The surface covered by this nanobody is formed by two helical stretches and the loop that follows them, near the C-terminal end of the target. It mixes aromatic and aliphatic side chains with a histidine and several glutamates. The target is the pentacotripeptide-repeat region of a PRORP domain-containing protein from flowering plants (Mesangiospermae), and the sequence may represent a single domain.

Target sequence: MGLYGCQPNEYTYSYLAKGLCEKGRVSEGIGYYKEMRGKKGLVPTSSTYMILICSLSMERRYEEATEIMFDMLNNSMVPDLLTYKTLLEGICSEGKENEAFELLEEVRKKQGAMGDRTYKNILNGLHFVSQE

Starting nanobody: QVQLAESGGGLVQAGGSLRLSCAASGRTFSLFSMGWFRQAPGKERDFVAGIVIDDGNKYYADSVKGRFTITRDNYKNTLYLQMDSLKPEDTAVYYCKGLWYDEELKRYVLVWGQGTLVTVSS

Here is the predicted structure of the unmutated complex.
């Protein structure tokens, strides 16, 4: 009888990706995300998605963060308010406010992605982001 | 295009006051919000004060609360920043920022002014 339980699952990959990102090793964490999504066909946990998005945003890797956010939304998981603001206000802080507003409206169009209260909170916050 | 022009900057002693003006001109869009930002030499451009038109709420950075007052004259389409009890740390180029909605392009339009220098001497 062979051994069971030796193969990584979505919780194993999520734990590794999250832990690496929390230690500042973001590219290594993204590597595990890409492996689980591409080679294994596994979906990250909601908390893992949000840590990936926030970690990339804090490193100013906004295009990668945006791609992962839409992967999350396409898997019927919704980012929390802080995750949305971290990405969108990050884009604004680089002086790309028009792109941030366009992205906000694109996300808004996806059913279930953003309620009215969340949308208004984000829109108001984006008005006054300090430029970095 | 909407254009923003700041005025009212200058040299003032600590404890003094200045009033900045920001006049909006050009093509008319639906105004959403306006605000003031400042940039000291070698520093990032920081938020100072803002007003959202829809609800009329005013917002201030903690560093200026109680000293600065933002107002808007809707008739003249002009934003003001009254700066009282000025400190040397308030020395910066002050920028006006406005956000409009362009109905024809169905997108937000963000415009910055060119800035006005405020110098506060000790």
């Amino acid at each position: 009888m062979g051994l069971y339980g030796c193969q990584p699952n979505e919780y194993t990959y999520s734990y590794l990706a999250k832990g690496l990102c929390e230690k500042g090793r973001v590219s290594e964490g993204i590597g595990y995300y890409k492996e689980m999504r591409g080679k294994k066909g596994l979906v990250p946990t909601s908390s893992t998605y949000m840590i990936l998005i926030c970690s990339l945003s804090m490193e100013r890797r906004y295009e990668e963060a945006t791609e992962i956010m839409f992967d999350m939304l396409n898997n019927s998981m919704v980012p929390d308010l802080l995750t949305y603001k971290t990405l969108l206000e990050g884009i604004c802080s680089e002086g790309k406010e028009n792109e941030a507003f366009e992205l906000l409206e694109e996300v808004r169009k996806k059913q279930g992605a953003m309620g009215d209260r969340t949308y208004k909170n984000i829109l108001n916050g984006l008005h006054f982001v300090s430029q970095e | 295009q909407v254009q923003l022009a700041e005025s009212g900057g200058g040299l003032v002693q600590a404890g003094g006051s200045l009033r900045l003006s920001c006049a909006a001109s050009g093509r008319t869009f639906s105004l959403f919000s306006m605000g003031w930002f400042r940039q000291a030499p070698g520093k990032e451009r920081d938020f100072v004060a803002g007003i959202v038109i829809d609800d009329g709420n005013k917002y201030y950075a903690d560093s200026v609360k109680g000293r600065f007052t933002i107002t808007r004259d809707n008739y003249k389409n002009t934003l003001y920043l009254q700066m009282d009890s000025l400190k040397p740390e308030d020395t910066a180029v002050y920028y006006c920022k406005g956000l409009w909605y362009d109905e024809e392009l169905k997108r937000y339009v963000l415009v910055w002014g060119q800035g006005t220098l405020v110098t506060v001497s000790s």

Every structure and outcome described here is computed, and none rests on a binding measurement. Residues are numbered sequentially along each chain, without an antibody numbering scheme.

In the starting model, binder framework residues F37 and F47 join Y59 of CDR2 around target F128. CDR1 meets target L123 and H127, while CDR3 reaches target E97, F101, E102 and H127. Each design is made from, and compared with, the best one so far, called the incumbent.

The first design carries Y59->Q, at the CDR2 tyrosine that lies against target F128. It scores about level with the starting nanobody, which remains the incumbent. Glutamine still touches F128, which suggests that in this setting a polar side chain of reasonable length can stand in for the ring.

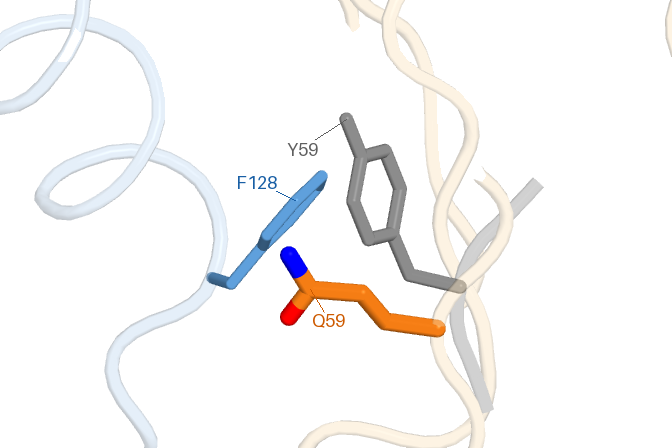
Y59->Q beside target F128, with the old side chain in gray, the new one in orange and target residues in blue. Dashes in these pictures mark polar contacts in a single prediction; only those that persist from model to model count as bonds in the text.

In CDR3, L99->Y replaces a leucine that contacts both F101 and H127 of the target. The design scores below the incumbent. No reliable pose is obtained, so its contacts are unknown, but a plausible reading is that the space by these target rings suits leucine better than a longer, more rigid tyrosine.

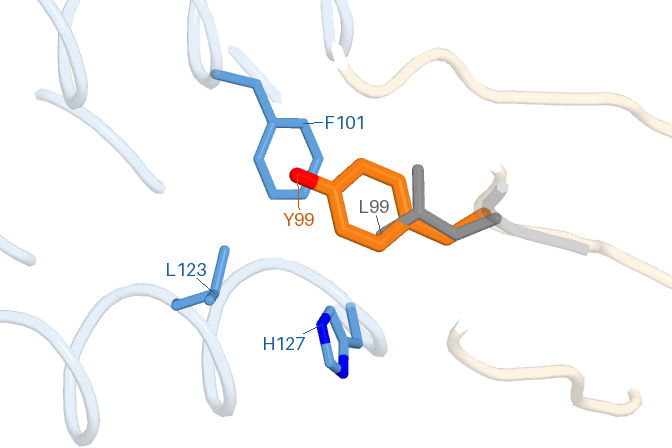
L99->Y, laid onto the incumbent's pose, with target F101, L123 and H127.

The change S33->D puts a carboxylate where a small CDR1 serine rests against target H127. This design also scores below the incumbent, and its placement on the target is uncertain. Although aspartate can pair with histidine, the cost of stripping water from a charge may outweigh any such pairing here.

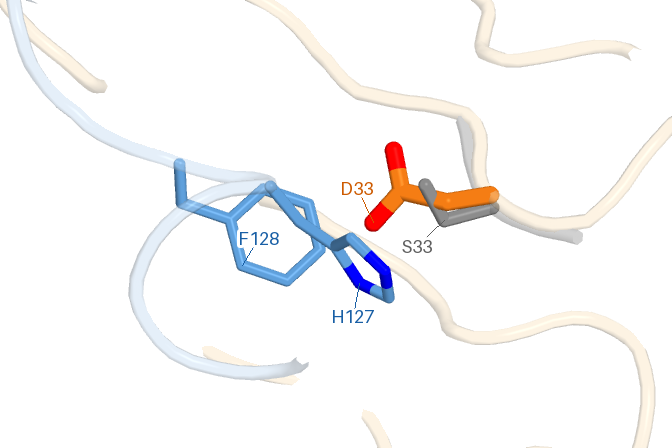
S33->D, superimposed on the incumbent's pose, with target H127 and F128.

Binder Y108, in CDR3, lies against target F101, and Y108->K exchanges its ring for a flexible, positively charged chain. The result scores below the incumbent, with no dependable model of the complex. Despite the glutamates on this target helix, the position probably gains more from covering a phenylalanine than from offering a charge.

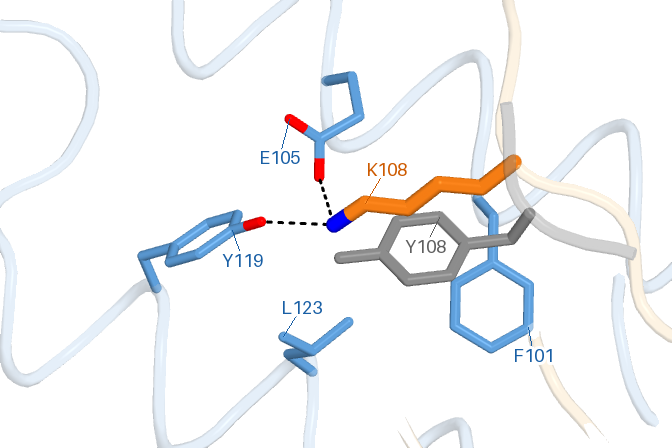
Y108->K among target F101, E105, Y119 and L123.

With G50->T, a branched side chain is added to a CDR2 glycine that only grazes target F128. The incumbent scores above this variant, whose binding mode is unresolved. Threonine may crowd the space that F128 occupies, or it may disturb the binder's own packing.

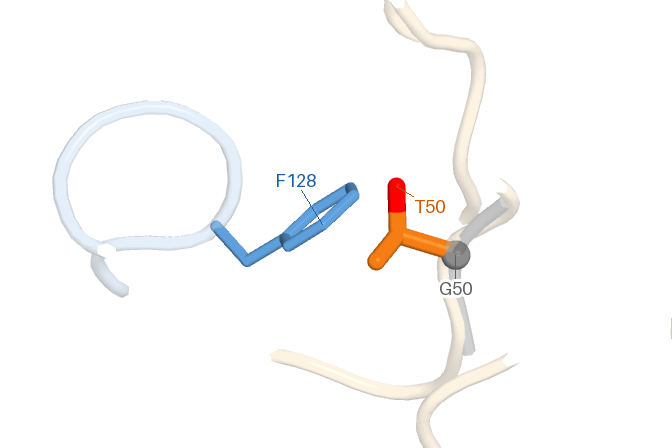
G50->T, placed on the incumbent's pose, next to target F128.

At the adjacent position, I51->G removes an isoleucine side chain from a residue that likewise has only marginal contact with target F128. The design scores below the incumbent and cannot be placed with confidence. So slight a contact hardly explains the result; the isoleucine more likely supports CDR2 from within the nanobody.

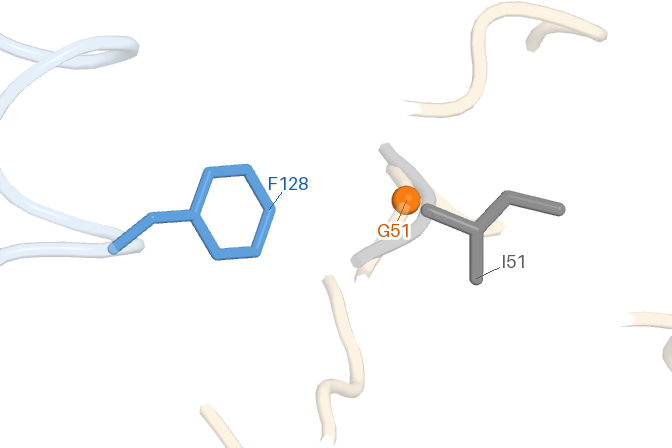
I51->G, overlaid on the incumbent's pose, with target F128.

The change R107->S shortens a CDR3 arginine that forms a salt bridge with target E102. It scores below the starting nanobody, which is therefore still the incumbent. The new contacts cannot be established, but serine has neither the charge nor the reach for that bridge, and its loss is a likely cause.

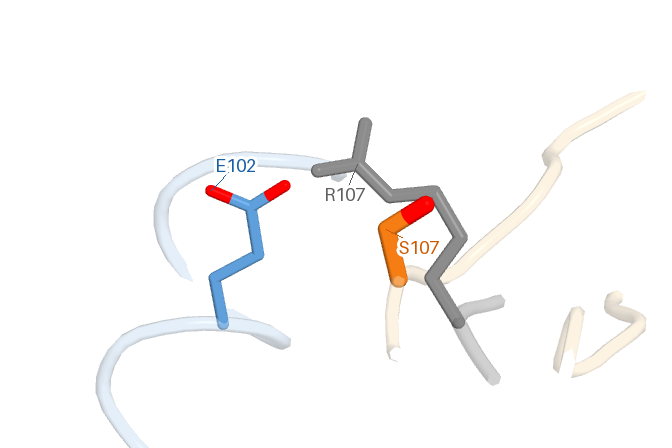
R107->S opposite target E102.

The next design combines F32->Y/L110->Q. Binder F32, in CDR1, touches target L123, and binder L110, in CDR3, lies against target E97. The pair scores above the incumbent, and both changes are carried forward. Y32 keeps the contact with L123 and now also meets target N124, to which it forms a hydrogen bond, while Q110 touches target F101 as well as E97. Elsewhere, binder R107 settles against target N98 and F101 and hydrogen-bonds to N98, and the backbone hydrogen bond between binder R45 and target Q131 is lost. The added hydroxyl and a more polar neighbour for E97 could each help, but neither change is tested alone, so the credit cannot be divided.

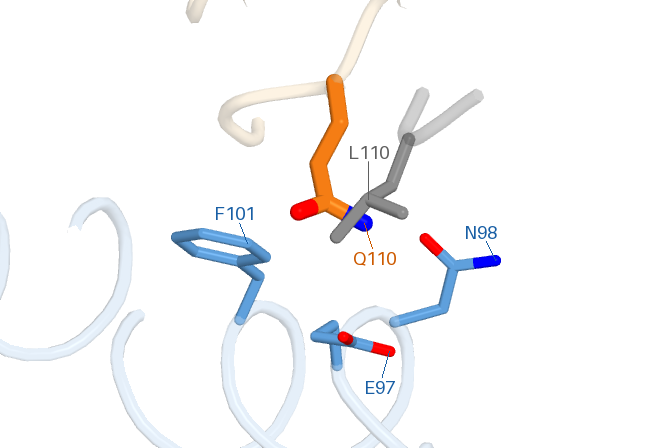
L110->Q with target E97, N98 and F101.

On this new background Y59->Q is tried again, with the tyrosine still lying against target F128. This time the design scores below the incumbent. Glutamine keeps its contact with F128, and binder S33 gains one with target H127. However, binder F37 parts from F128, and a salt bridge that the incumbent makes between binder D54 and target K120 disappears. Binder E44 also no longer sits near the like charge of target E132. The lost packing and bridge may outweigh that relief, and the effect of the change evidently depends on the rest of the interface.

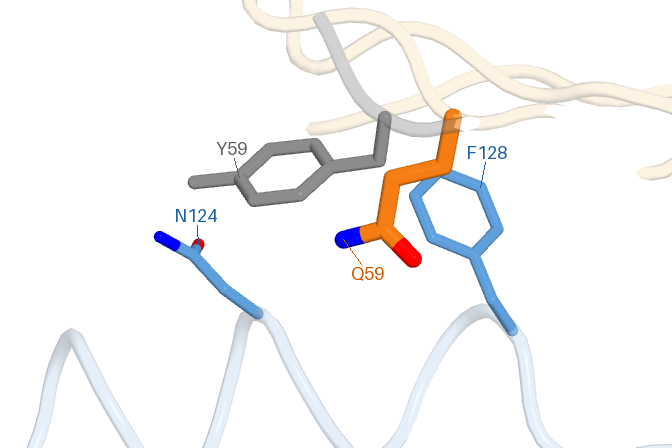
Y59->Q with target N124 and F128.

The change I51->N places a polar amide at the CDR2 isoleucine that scarcely reaches target F128. It scores far below the incumbent and yields no trustworthy pose. Taken together with the glycine variant, this suggests that the position needs hydrophobic bulk, probably for the nanobody's own structure, which neither replacement supplies.

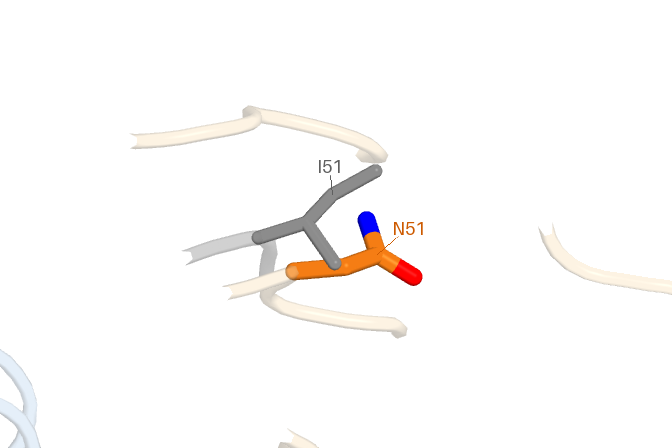
I51->N, with no target residue near enough to be drawn.

Binder Y101, in CDR3, has no persistent contact with the target, and Y101->W enlarges its ring system. Scoring above the incumbent, this design takes its place. The tryptophan lies against target E105, and binder Y108 gains a contact with target Y119, although the bridge from binder D54 to target K120 is lost. The indole probably reaches surface that tyrosine does not, since even a glutamate offers methylene groups for a ring to rest on.

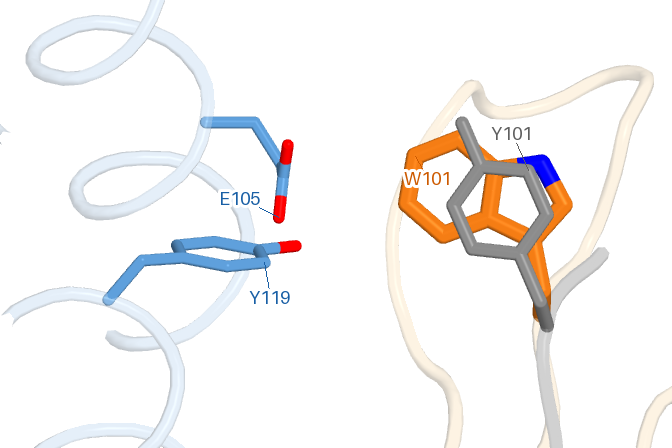
Binder Y101->W with target E105 and Y119.

The change Q110->P alters the CDR3 glutamine introduced earlier, which touches target E97 and F101. The design scores above the incumbent, and proline is kept along with binder Y32 and W101. P110 touches the same target residues, while binder K97 regains the salt bridge to target E97 seen in the starting model. Proline restricts the backbone and may hold CDR3 in a shape that favors this bridge. The glutamine's amide appears to be dispensable.

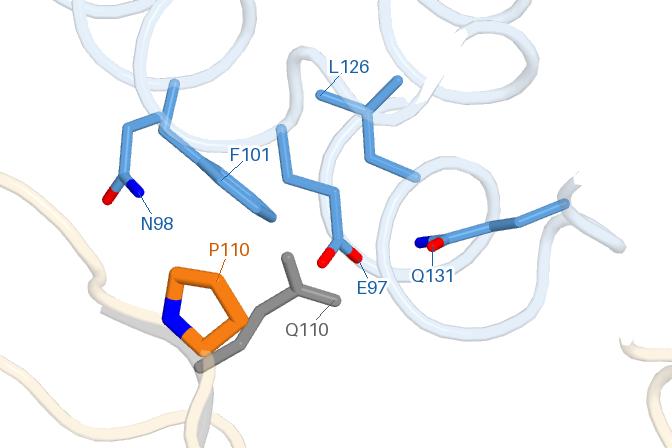
Q110->P with target E97, N98, F101, L126 and Q131.

Besides bridging to target E97, binder K97 lies against target H127 and hydrogen-bonds to its backbone. K97->R keeps the positive charge on a larger group, and it scores below the incumbent. Arginine preserves both the bridge and the hydrogen bond, but the packing against H127 is gone, as is that of binder F37 against target F128. The broad guanidinium group seems to fit less closely than the lysine it replaces.

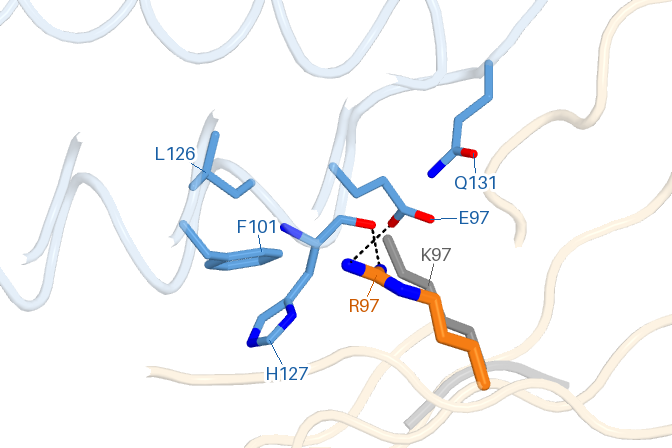
Binder K97->R with target E97, F101, L126, H127 and Q131.

With Y59->F, the CDR2 ring beside target F128 loses only its hydroxyl. The design scores on a par with the incumbent, so tyrosine stays. Phenylalanine maintains the contact with F128, and the bridge from binder D54 to target K120 returns without evident benefit. The hydroxyl appears to matter little, so where glutamine falls short at this position, the missing ring is the likelier cause.

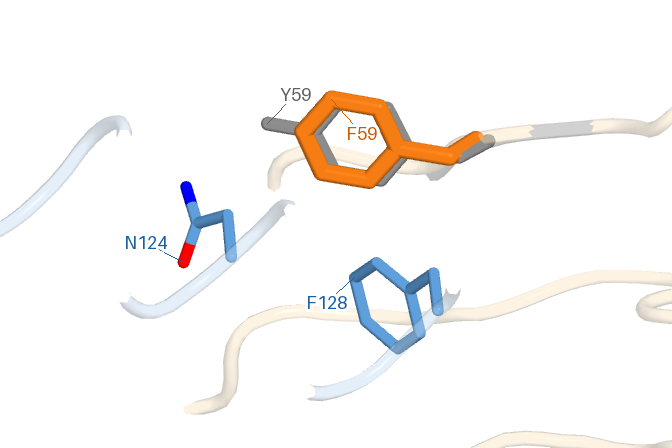
Y59->F with target N124 and F128.

The change K97->G deletes the binder side chain that pairs with target E97 and engages target H127. This design scores far below the incumbent. Glycine only brushes H127, and although binder F37 gains a contact with that histidine, binder S33 loses its own. The hydrogen bonds from binder R45 to target Q131 and from binder R107 to target N98, both present in the incumbent, also disappear. Read alongside the arginine variant, this suggests that lysine contributes both charge and fit, and helps keep the surrounding interface in register.

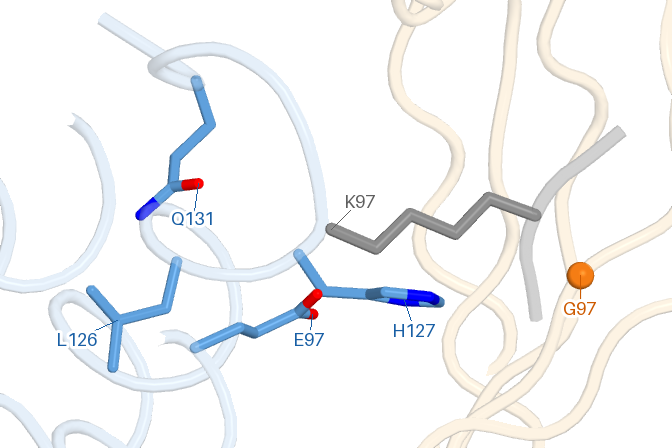
Binder K97->G with target E97, L126, H127 and Q131.

The best design overall carries F32->Y/Y101->W/L110->P. It scores far above the starting nanobody, although its interface is predicted with only moderate confidence.

Final sequence: QVQLAESGGGLVQAGGSLRLSCAASGRTFSLYSMGWFRQAPGKERDFVAGIVIDDGNKYYADSVKGRFTITRDNYKNTLYLQMDSLKPEDTAVYYCKGLWWDEELKRYVPVWGQGTLVTVSS

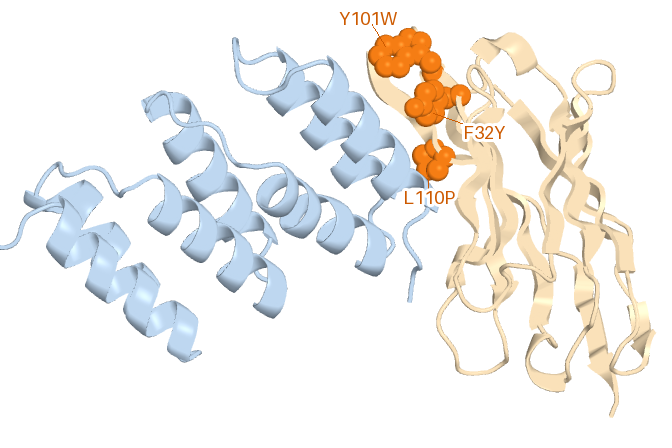
The whole final complex, with the target in pale blue, the binder in pale orange and the side chains that differ from the start as orange spheres.

The predictions favor a binder that covers target F101, L123, H127 and F128 closely and meets the polar residues around them with well-fitted partners. In CDR3, this means lysine at 97 for target E97 and H127, leucine at 99 and an aromatic ring at 108 for target F101 and L123, tryptophan at 101 for target E105, and proline at 110. A long arginine at 107 runs along target N98, F101, E102 and E105. In CDR1, a small neutral serine at 33 suits target H127, and tyrosine at 32 hydrogen-bonds to target N124, though its separate benefit is untested. Target F128 is surrounded by binder F37 and F47, neither of which is varied, and by position 59, where tyrosine and phenylalanine serve about equally.

The predictions disfavor added bulk at binder positions 50 and 99, aspartate at 33, lysine at 108, a short side chain at 107 and, in some backgrounds, loss of the ring at 59. Even arginine is an imperfect substitute for binder K97, and the largest predicted penalties come from removing that lysine's side chain or making binder I51 polar.